Designing a minibinder against a bacterial DUF2334 domain-containing protein

This site mixes two kinds of chemistry. Its helices expose aromatic and aliphatic side chains, while arginines and a few acidic residues lie among and beside them. A binder has to cover the nonpolar surface while accommodating those charges, and the starting design, a 72-residue protein of three helices, does so mainly with its first helix. All structures and binding effects described here are computed, not measured.

Target sequence: MPSALITIHDVAPPLMPKVERLWAICAARGVKPGLLVVPDWHGGSPIEGDPACVAWVRARAAEGAEIFLHGERHDEVASPRSWRDEVRALGLTNKEGEFLTLGYDAALARIDRGLARLRALGLAPVGFVPPAWLAKDDTHRAVRDAGLAVSEDDARIYAFRARRTISSPVIRWSARGAFRAYGSLLQARMRWTLQRGASVVRIALHPADLDHPATAASIERTLDLWLTVYPAQGYASL

Starting binder sequence: MSEDMEEAFVDLIRFLAHTARWLRENNYTFASDEEREATIRELSDYIIAIFGGNPEPVEIAIDLLKEALYSA

In silico complex, binder last:
């Protein structure tokens, strides 16, 4: 049976007004999206320092929302990359130009720290999603070895208990500038055109997507379109 | 090309690569050759409408789109 997996990314104290707006958009459609929690947003906004944020997330988890660890800090550590570099990376067989990612030991250490912080707050993460979906295979192994059920990147879901790797390119937006906004509208339309035969679709919502009216409207339209044919499910259904 | 537009092209290039992989992995088929050609034209027109004025990146994106949809 086909499933829509809907998530809100970048759940962190400074972003809560927009996180709550995205939650309301999903709730109006009967959806309880997964929440991707960043323990210490950019190293200056630890979640435990905002009791209202913690209480809100705990209440949503009590209502059935799945919680994910979303990095440790979500720091901006990647260098800018030109489109020529991206095209070159796509053209390389068995060689990929990737952003710097952590090796197994460093990834596991950060995952363990993030999990400990969220668990101390009474949250029980079911999975991990790396910031910007940028991770090496070592990171996905570290997520499994940390005892989490799910890891993912922008193309795939790794469901460890089911021993499945599910091809599911993510549907997402970008509101940083007009070209990125309209480009992401094109991408959302293309996913609807081409991927209705998929067993699993992922719709990833970011607080910043609300910063541009076109992307905000496209989120609602995309949810309405996909939910006519894909019931919203949790990652536990994988 | 502006920084905003360059990042938008990177997003599009990654999207087309993920789409090509997905279509191949799922043995996607169009209902007809006519449907495939119409889809290519429509999506190419959108790419041109958004990113026109930048011939090299637009050409690359349209080539990747065609490669993805013809190799499905």
């Amino acid at each position: 049976m086909p499933s829509a997996l809907i998530t809100i990314h970048d759940v962190a104290p400074p972003l809560m007004p927009k996180v709550e707006r995205l939650w309301a958009i999903c709730a109006a459609r009967g959806v309880k999206p997964g929440l991707l929690v960043v323990p210490d947003w950019h190293g200056g906004s630890p979640i435990e320092g905002d009791p209202a944020c913690v209480a809100w997330v705990r209440a949503r988890a009590a209502e059935g929302a799945e919680i994910f660890l979303h990095g440790e800090r979500h720091d901006e550590v990647a260098s800018p990359r030109s489109w020529r570099d991206e095209v070159r990376a796509l053209g390389l067989t068995n060689k990929e130009g990737e952003f710097l990612t952590l090796g197994y030991d460093a990834a596991l250490a950060r995952i363990d720290r993030g999990l400990a912080r969220l668990r101390a707050l009474g949250l029980a993460p079911v999975g991990f999603v790396p910031p910007a979906w940028l991770a090496k295979d070592d990171t996905h192994r570290a997520v499994r070895d940390a005892g989490l059920a799910v890891s993912e990147d922008d193309a795939r879901i790794y469901a460890f208990r089911a021993r499945r790797t599910i091809s599911s390119p993510v549907i997402r937006w970008s509101a940083r500038g007009a070209f990125r906004a309209y480009g992401s509208l094109l991408q959302a339309r293309m996913r609807w055109t081409l991927q209705r035969g998929a067993s699993v679709v992922r719709i990833a919502l970011h607080p910043a997507d609300l910063d541009h009216p076109a992307t905000a409207a496209s989120i609602e339209r995309t949810l309405d379109l996909w939910l006519t044919v894909y019931p919203a499910q949790g990652y536990a259904s994988l | 090309m502006s920084e905003d537009m360059e990042e938008a092209f990177v997003d599009l290039i990654r999207f087309l690569a993920h789409t090509a992989r997905w279509l191949r992995e799922n043995n996607y088929t169009f209902a007809s050759d006519e449907e495939r050609e119409a889809t290519i034209r429509e999506l190419s027109d959108y790419i041109i409408a958004i990113f026109g004025g930048n011939p090299e990146p637009v050409e690359i994106a349209i080539d990747l789109l065609k490669e993805a949809l013809y190799s499905a």

Each mutant carries one substitution in the binder and is compared with the reference, the best design up to that point. Binder residues run from 1 to 72, and every higher number belongs to the target.

Mutant 1. Asp4→Trp, near the start of helix 1, underperforms the starting design in silico. The aspartate rests against the target's Gly177 and Phe179 and hydrogen bonds to the backbone of Ala178, Phe179 and Arg180. A small carboxylate suits the exposed amide groups at the start of a helix, and a bulky indole probably cannot take its place. The mutant's placement is too uncertain for its contacts to be read.

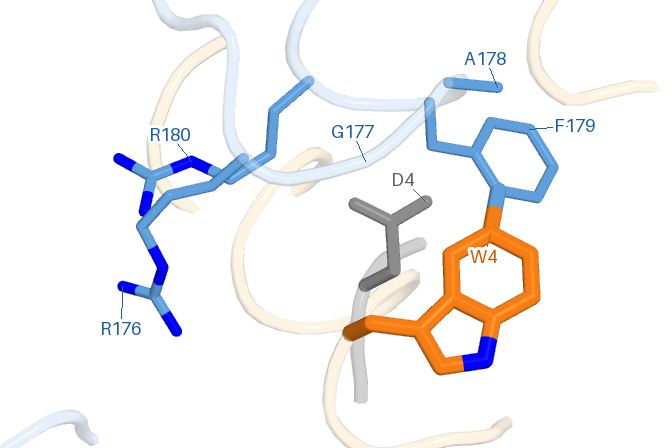
Asp4→Trp beside target residues Arg176 to Arg180, with the old side chain in gray, the new one in orange and the target's residues in blue. These views use one predicted model apiece and draw its polar contacts as dashes; some don't hold up in repeat predictions, and the text doesn't count them.

Mutant 2. Asp11→Ile, further along helix 1, is inferior by the score. The aspartate forms salt bridges with the target's Arg172 and Arg180, and its backbone hydrogen bonds to Gln187. Isoleucine only lies against Arg180. The binder's Asp4 picks up a salt bridge with that arginine, but this apparently does not make up for removing an acid from between two positive charges.

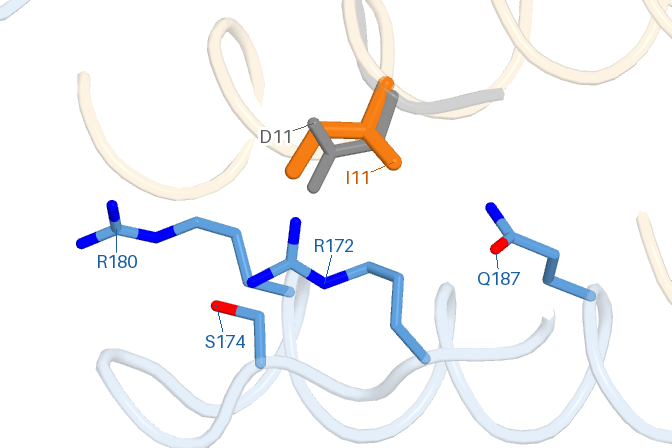
Asp11→Ile with the target's Arg172, Ser174, Arg180 and Gln187.

Mutant 3. Ile13→Ala performs about as well as the reference. Isoleucine reaches from helix 1 to the target's Glu86, Val87 and Leu90, whereas alanine touches only Val87. The binder's Phe9 now also meets Val87, which may offset the lost bulk. Ile13 stays.

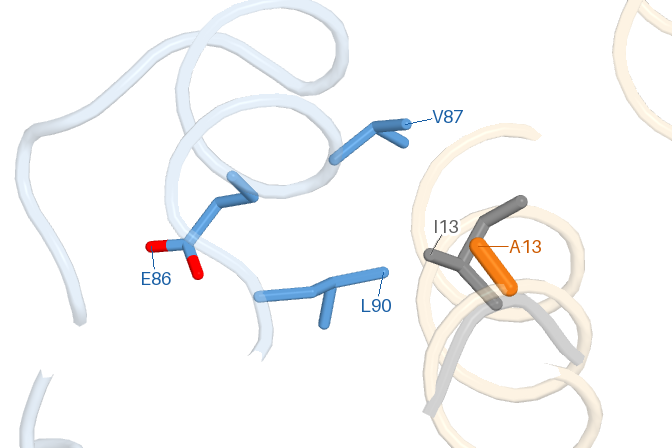
Ile13→Ala with the target's Glu86, Val87 and Leu90.

Mutant 4. Phe15→Glu outperforms the reference in silico by a wide margin. The phenyl ring, in the middle of helix 1, lies against the target's Gln187, Met190 and Arg191. Glutamate keeps the Gln187 contact and forms a salt bridge with Arg191, while the binder's Leu16 takes over contact with Met190. Pairing the arginine likely outweighs both the lost ring and the nearby negative charge of the target's Asp154. This mutant becomes the reference.

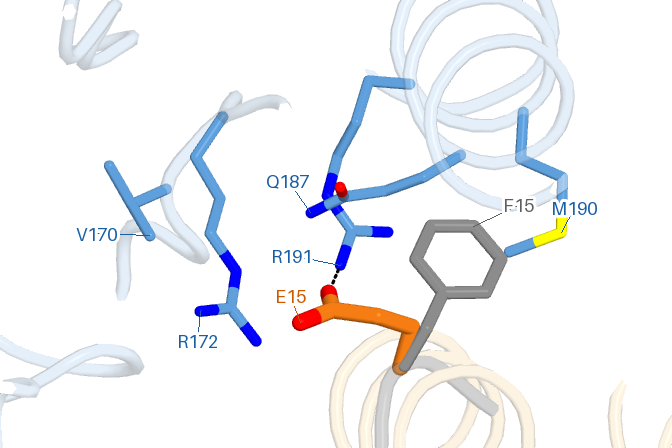
Phe15→Glu with the target's Val170, Arg172, Gln187, Met190 and Arg191.

Mutant 5. Ala17→Arg is superior by the score. Alanine at this helix 1 position makes no lasting contact with the target. Arginine is long enough to hydrogen bond to the backbone of the target's Val87 and to lie along Leu90. The gain plausibly comes from that reach and hydrogen bonding, since no salt bridge appears. Arg17 is carried forward with Glu15.

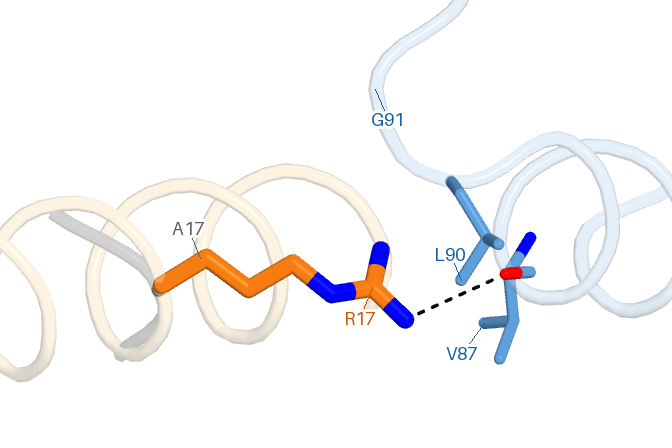
Ala17→Arg with the target's Val87, Leu90 and Gly91.

Mutant 6. With His18→Gln, the score is essentially unchanged. Histidine, on helix 1, hydrogen bonds to the target's Asp154 and sits against it, Ala155 and Pro169. Glutamine keeps the hydrogen bond and the contacts with Ala155 and Pro169, and it also bonds to Arg191. Either polar side chain seems adequate, and the reference keeps His18.

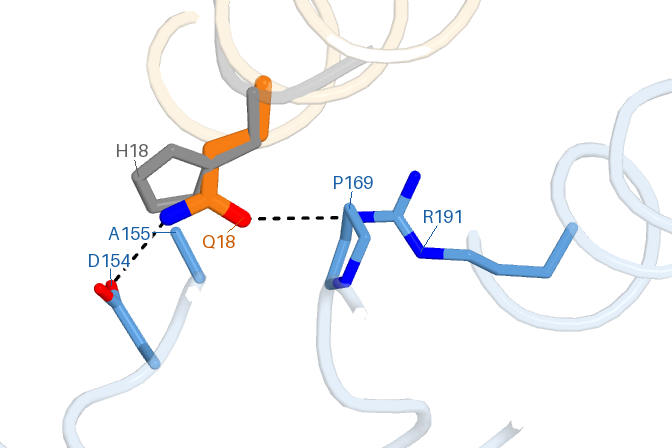
His18→Gln with the target's Asp154, Ala155, Pro169 and Arg191.

Mutant 7. Ala8→Val underperforms severely in silico. Both side chains contact the target's Phe179 and Arg180 from helix 1. With valine, however, the binder's Asp4, one turn away, loses its contact with Gly177 and its hydrogen bonds to the backbone of Ala178 and Phe179. The extra methyl groups probably wedge this end of the helix away from the target.

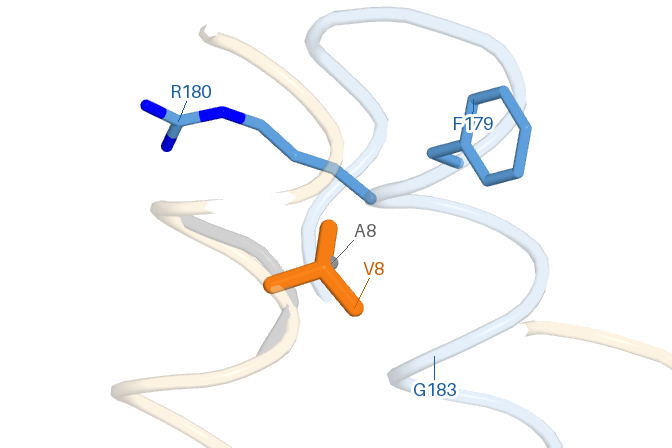
Ala8→Val with the target's Phe179, Arg180 and Gly183.

Mutant 8. Ala8→Met is far inferior to the reference by the score. Where alanine fits against the target's Phe179 and Arg180, methionine yields no reliable model of the complex. Because methionine is flexible and unbranched, the result suggests that the space is too small for a larger side chain, whatever its shape.

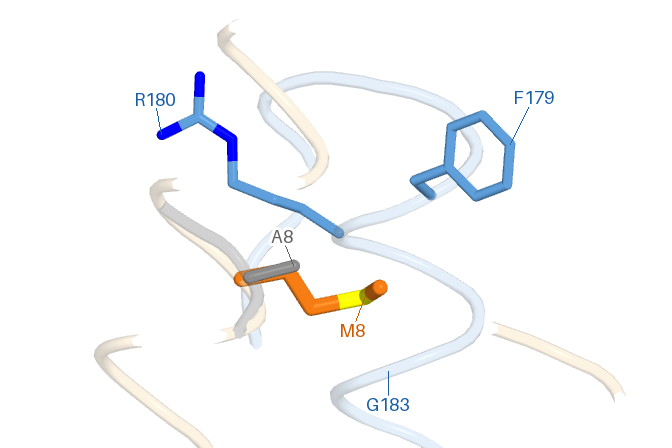
Ala8→Met with the target's Phe179, Arg180 and Gly183.

Mutant 9. Leu69→Phe, near the end of helix 3, underperforms in silico. Either residue contacts the target's Leu194, so the ring finds no new partner. Elsewhere the binder's Tyr28 gains contact with Leu194, while its Leu12 leaves Leu186 and its Tyr46 leaves Arg189. The ring may shift the binder's helices, though these contacts do not establish a cause.

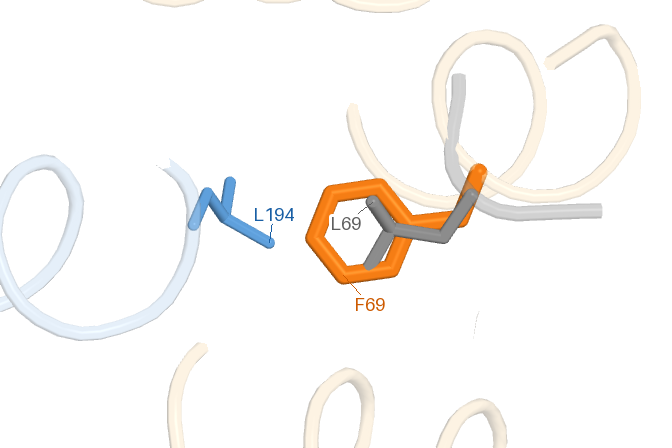
Leu69→Phe with the target's Leu194.

Mutant 10. Glu7→Leu ranks level with the reference. The glutamate on helix 1 forms a salt bridge with the target's Arg180 in the starting design, but in the current reference it simply rests against that residue. Leucine does the same, so the charge here appears dispensable. Glu7 is retained.

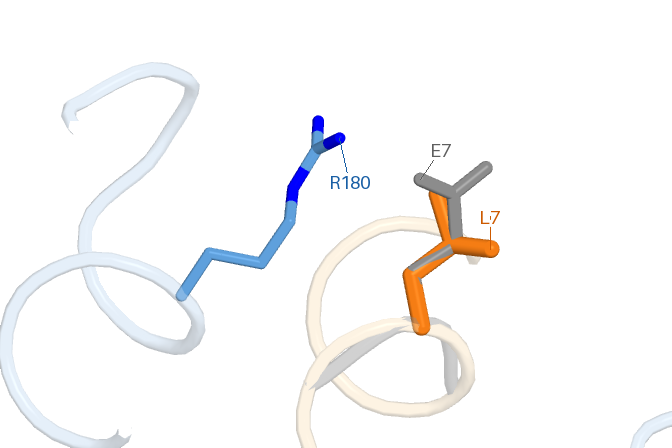
Glu7→Leu with the target's Arg180.

Mutant 11. Met5→Glu makes no appreciable difference in silico. Both side chains touch the target's Phe179 from the first turns of helix 1, and the binder's Asp4 gives up its hydrogen bond to the Arg180 backbone at no evident cost. Tolerance of a charge suggests that position 5 is partly exposed to solvent. Met5 remains.

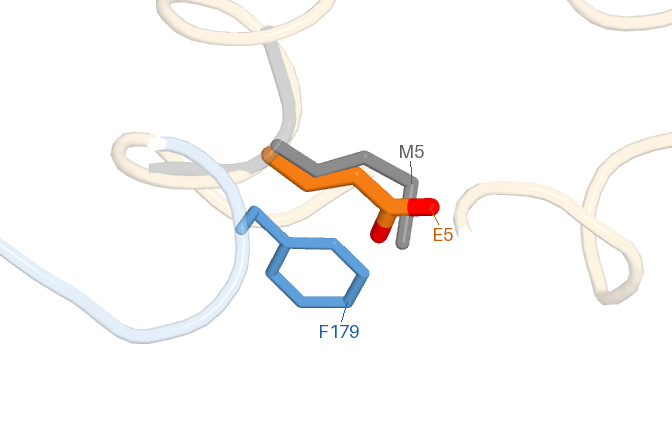
Met5→Glu with the target's Phe179.

Mutant 12. For Glu25→Thr, at the far end of helix 1, the result is a near tie. Glutamate forms a salt bridge with the target's Arg156 and a hydrogen bond with Ser167, while the shorter threonine holds no persistent contact. These interactions lie at the rim of the site, where competition from water probably makes them worth little. The reference keeps Glu25.

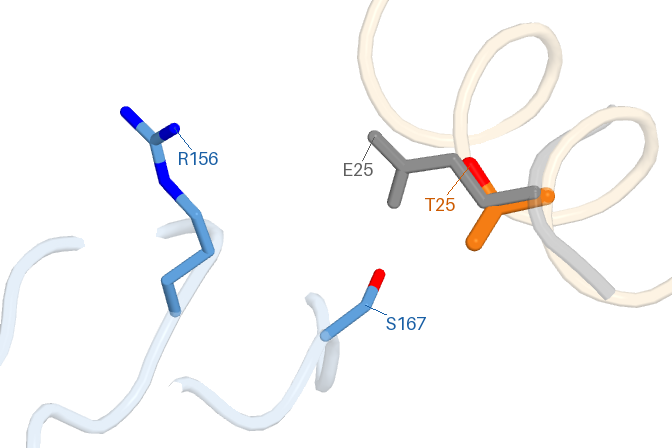
Glu25→Thr with the target's Arg156 and Ser167.

Mutant 13. Glu15→Tyr is inferior by the score. Tyrosine lies against the target's Gln187 and Met190, much as the original phenylalanine does, and removes the like-charge approach to Asp154. It also forfeits the salt bridge with Arg191, and the binder's His18 loses its hydrogen bond to Asp154. With both aromatic residues trailing glutamate, negative charge is the likely advantage at this position.

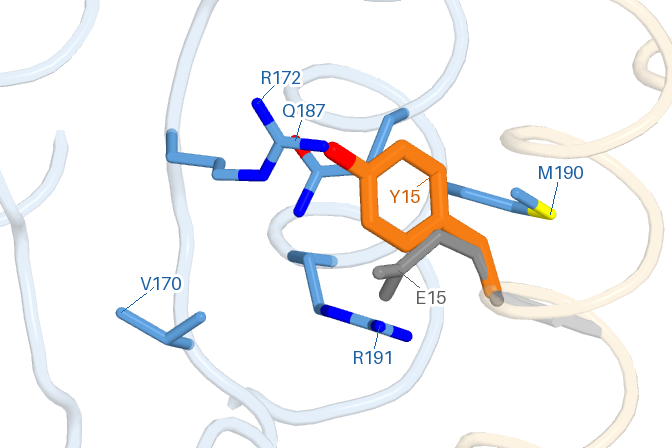
Glu15→Tyr with the target's Val170, Arg172, Gln187, Met190 and Arg191.

Mutant 14. Leu43→Phe, on helix 2, outperforms the reference in silico. Leucine touches only the target's Met190, but phenylalanine spans Leu186, Met190, Thr193 and Leu194, a largely nonpolar face of one helix. The binder's Thr19 and Tyr28 gain contacts with Met190 and Leu194, respectively. Fuller coverage of this face appears to outweigh the contacts lost by Asp4, Leu12 and Tyr46. Phe43 joins Glu15 and Arg17 in the new reference.

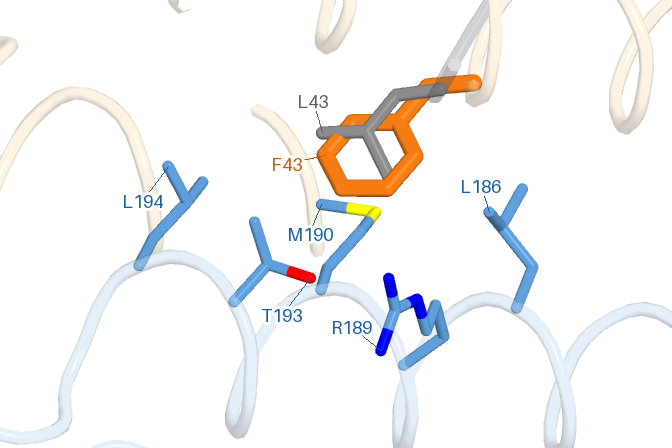
Leu43→Phe with the target's Leu186, Arg189, Met190, Thr193 and Leu194.

Mutant 15. Ala8→Val, now made in the reference containing Phe43, is greatly inferior by the score. Valine still meets the target's Phe179 and Arg180. The binder's Asp4 loses its hold on Gly177 and Phe179, including the hydrogen bond to the Phe179 backbone, and pairs with Arg180 instead. Better packing on helix 2 evidently does not relieve the presumed crowding here.

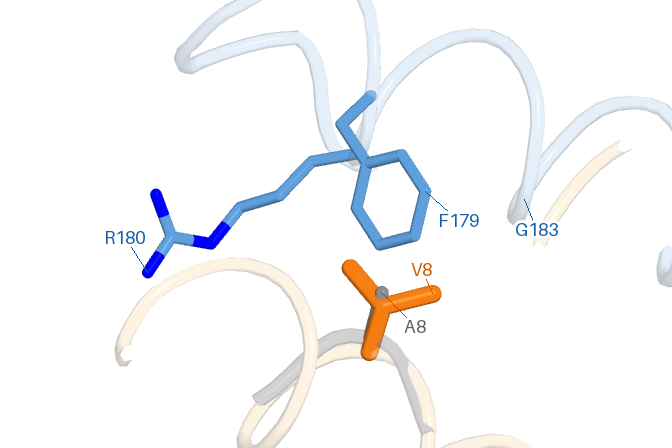
Ala8→Val with the target's Phe179, Arg180 and Gly183.

Mutant 16. Ala8→Gly holds roughly even with the reference. Glycine only grazes the target's Phe179 and Arg180, and the binder's Asp4 loses its hydrogen bond to the Phe179 backbone. New contacts may compensate: the binder's Phe51 meets Phe179, its Ile60 meets Val87, and its Arg17 bonds to the Glu86 backbone. Taken with valine and methionine, this suggests that smallness matters more at position 8 than the contact itself. Ala8 stays.

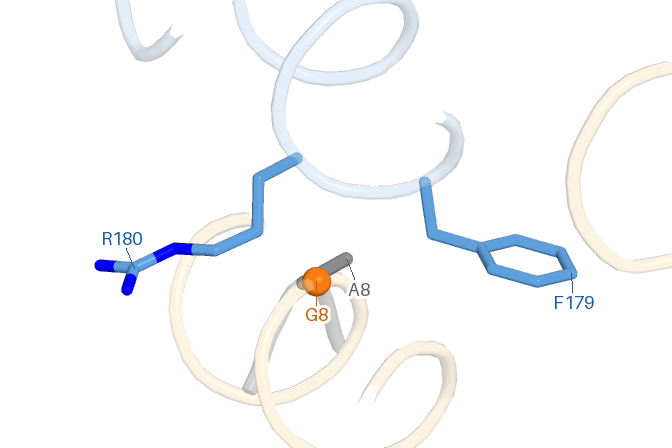
Ala8→Gly with the target's Phe179 and Arg180.

Mutant 17. Trp22→Phe leaves the score about where it is. Tryptophan, late in helix 1, covers the target's Ser167, Pro169, Gln195, Gly197 and Ala198. Phenylalanine gives up Ser167 and Gly197 but keeps the rest, so a single ring seems to supply the useful packing. The substitution is not carried forward.

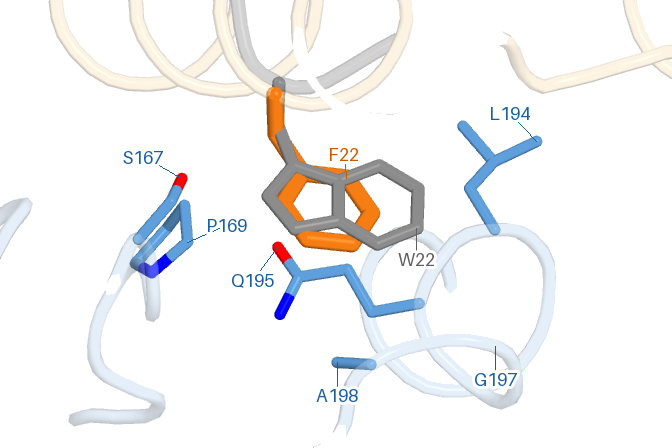
Trp22→Phe with the target's Ser167, Pro169, Leu194, Gln195, Gly197 and Ala198.

The best design overall is mutant 14, which combines Phe15→Glu, Ala17→Arg and Leu43→Phe. It far outperforms the starting design in silico, and its interface is predicted with confidence.

Final binder sequence: MSEDMEEAFVDLIRELRHTARWLRENNYTFASDEEREATIREFSDYIIAIFGGNPEPVEIAIDLLKEALYSA

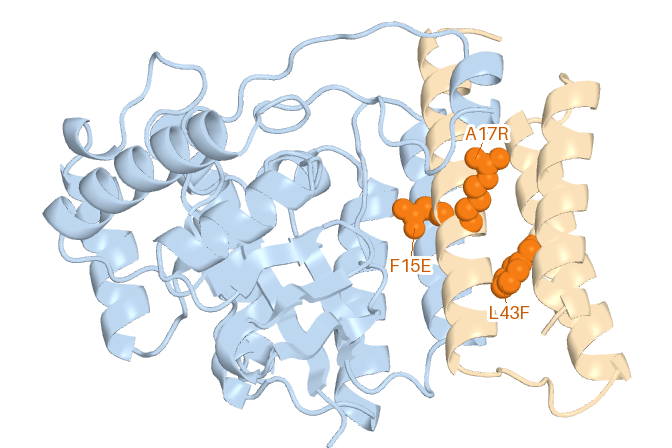
The whole final complex, with the target in pale blue, the binder in pale orange and the side chains that differ from the start as orange spheres.

For this target, the predictions favor acidic residues in the middle of helix 1, facing the cluster of positive charges. In the final model, the binder's Asp11 pairs with the target's Lys95, Arg172 and Arg180, and its Glu15 pairs with Arg172 and Arg191. They also favor a small acid at binder position 4 against the backbone around Phe179, with alanine or glycine beside it at position 8. A long hydrogen bond donor such as arginine at position 17 can reach the target's Val87 backbone, and phenylalanine at position 43 covers the nonpolar face from Leu186 to Leu194.

Binder positions 5, 7, 13 and 25 each tolerate the quite different side chain tried there, while position 18 accepts histidine or glutamine and position 22 accepts tryptophan or phenylalanine. The clearest thing to avoid is a side chain larger than alanine at position 8. Predicted binding also suffers with tryptophan at 4, isoleucine at 11, an aromatic ring at 15 or phenylalanine at 69, so added hydrophobic bulk is best reserved for places where the target offers both room and nonpolar surface to cover.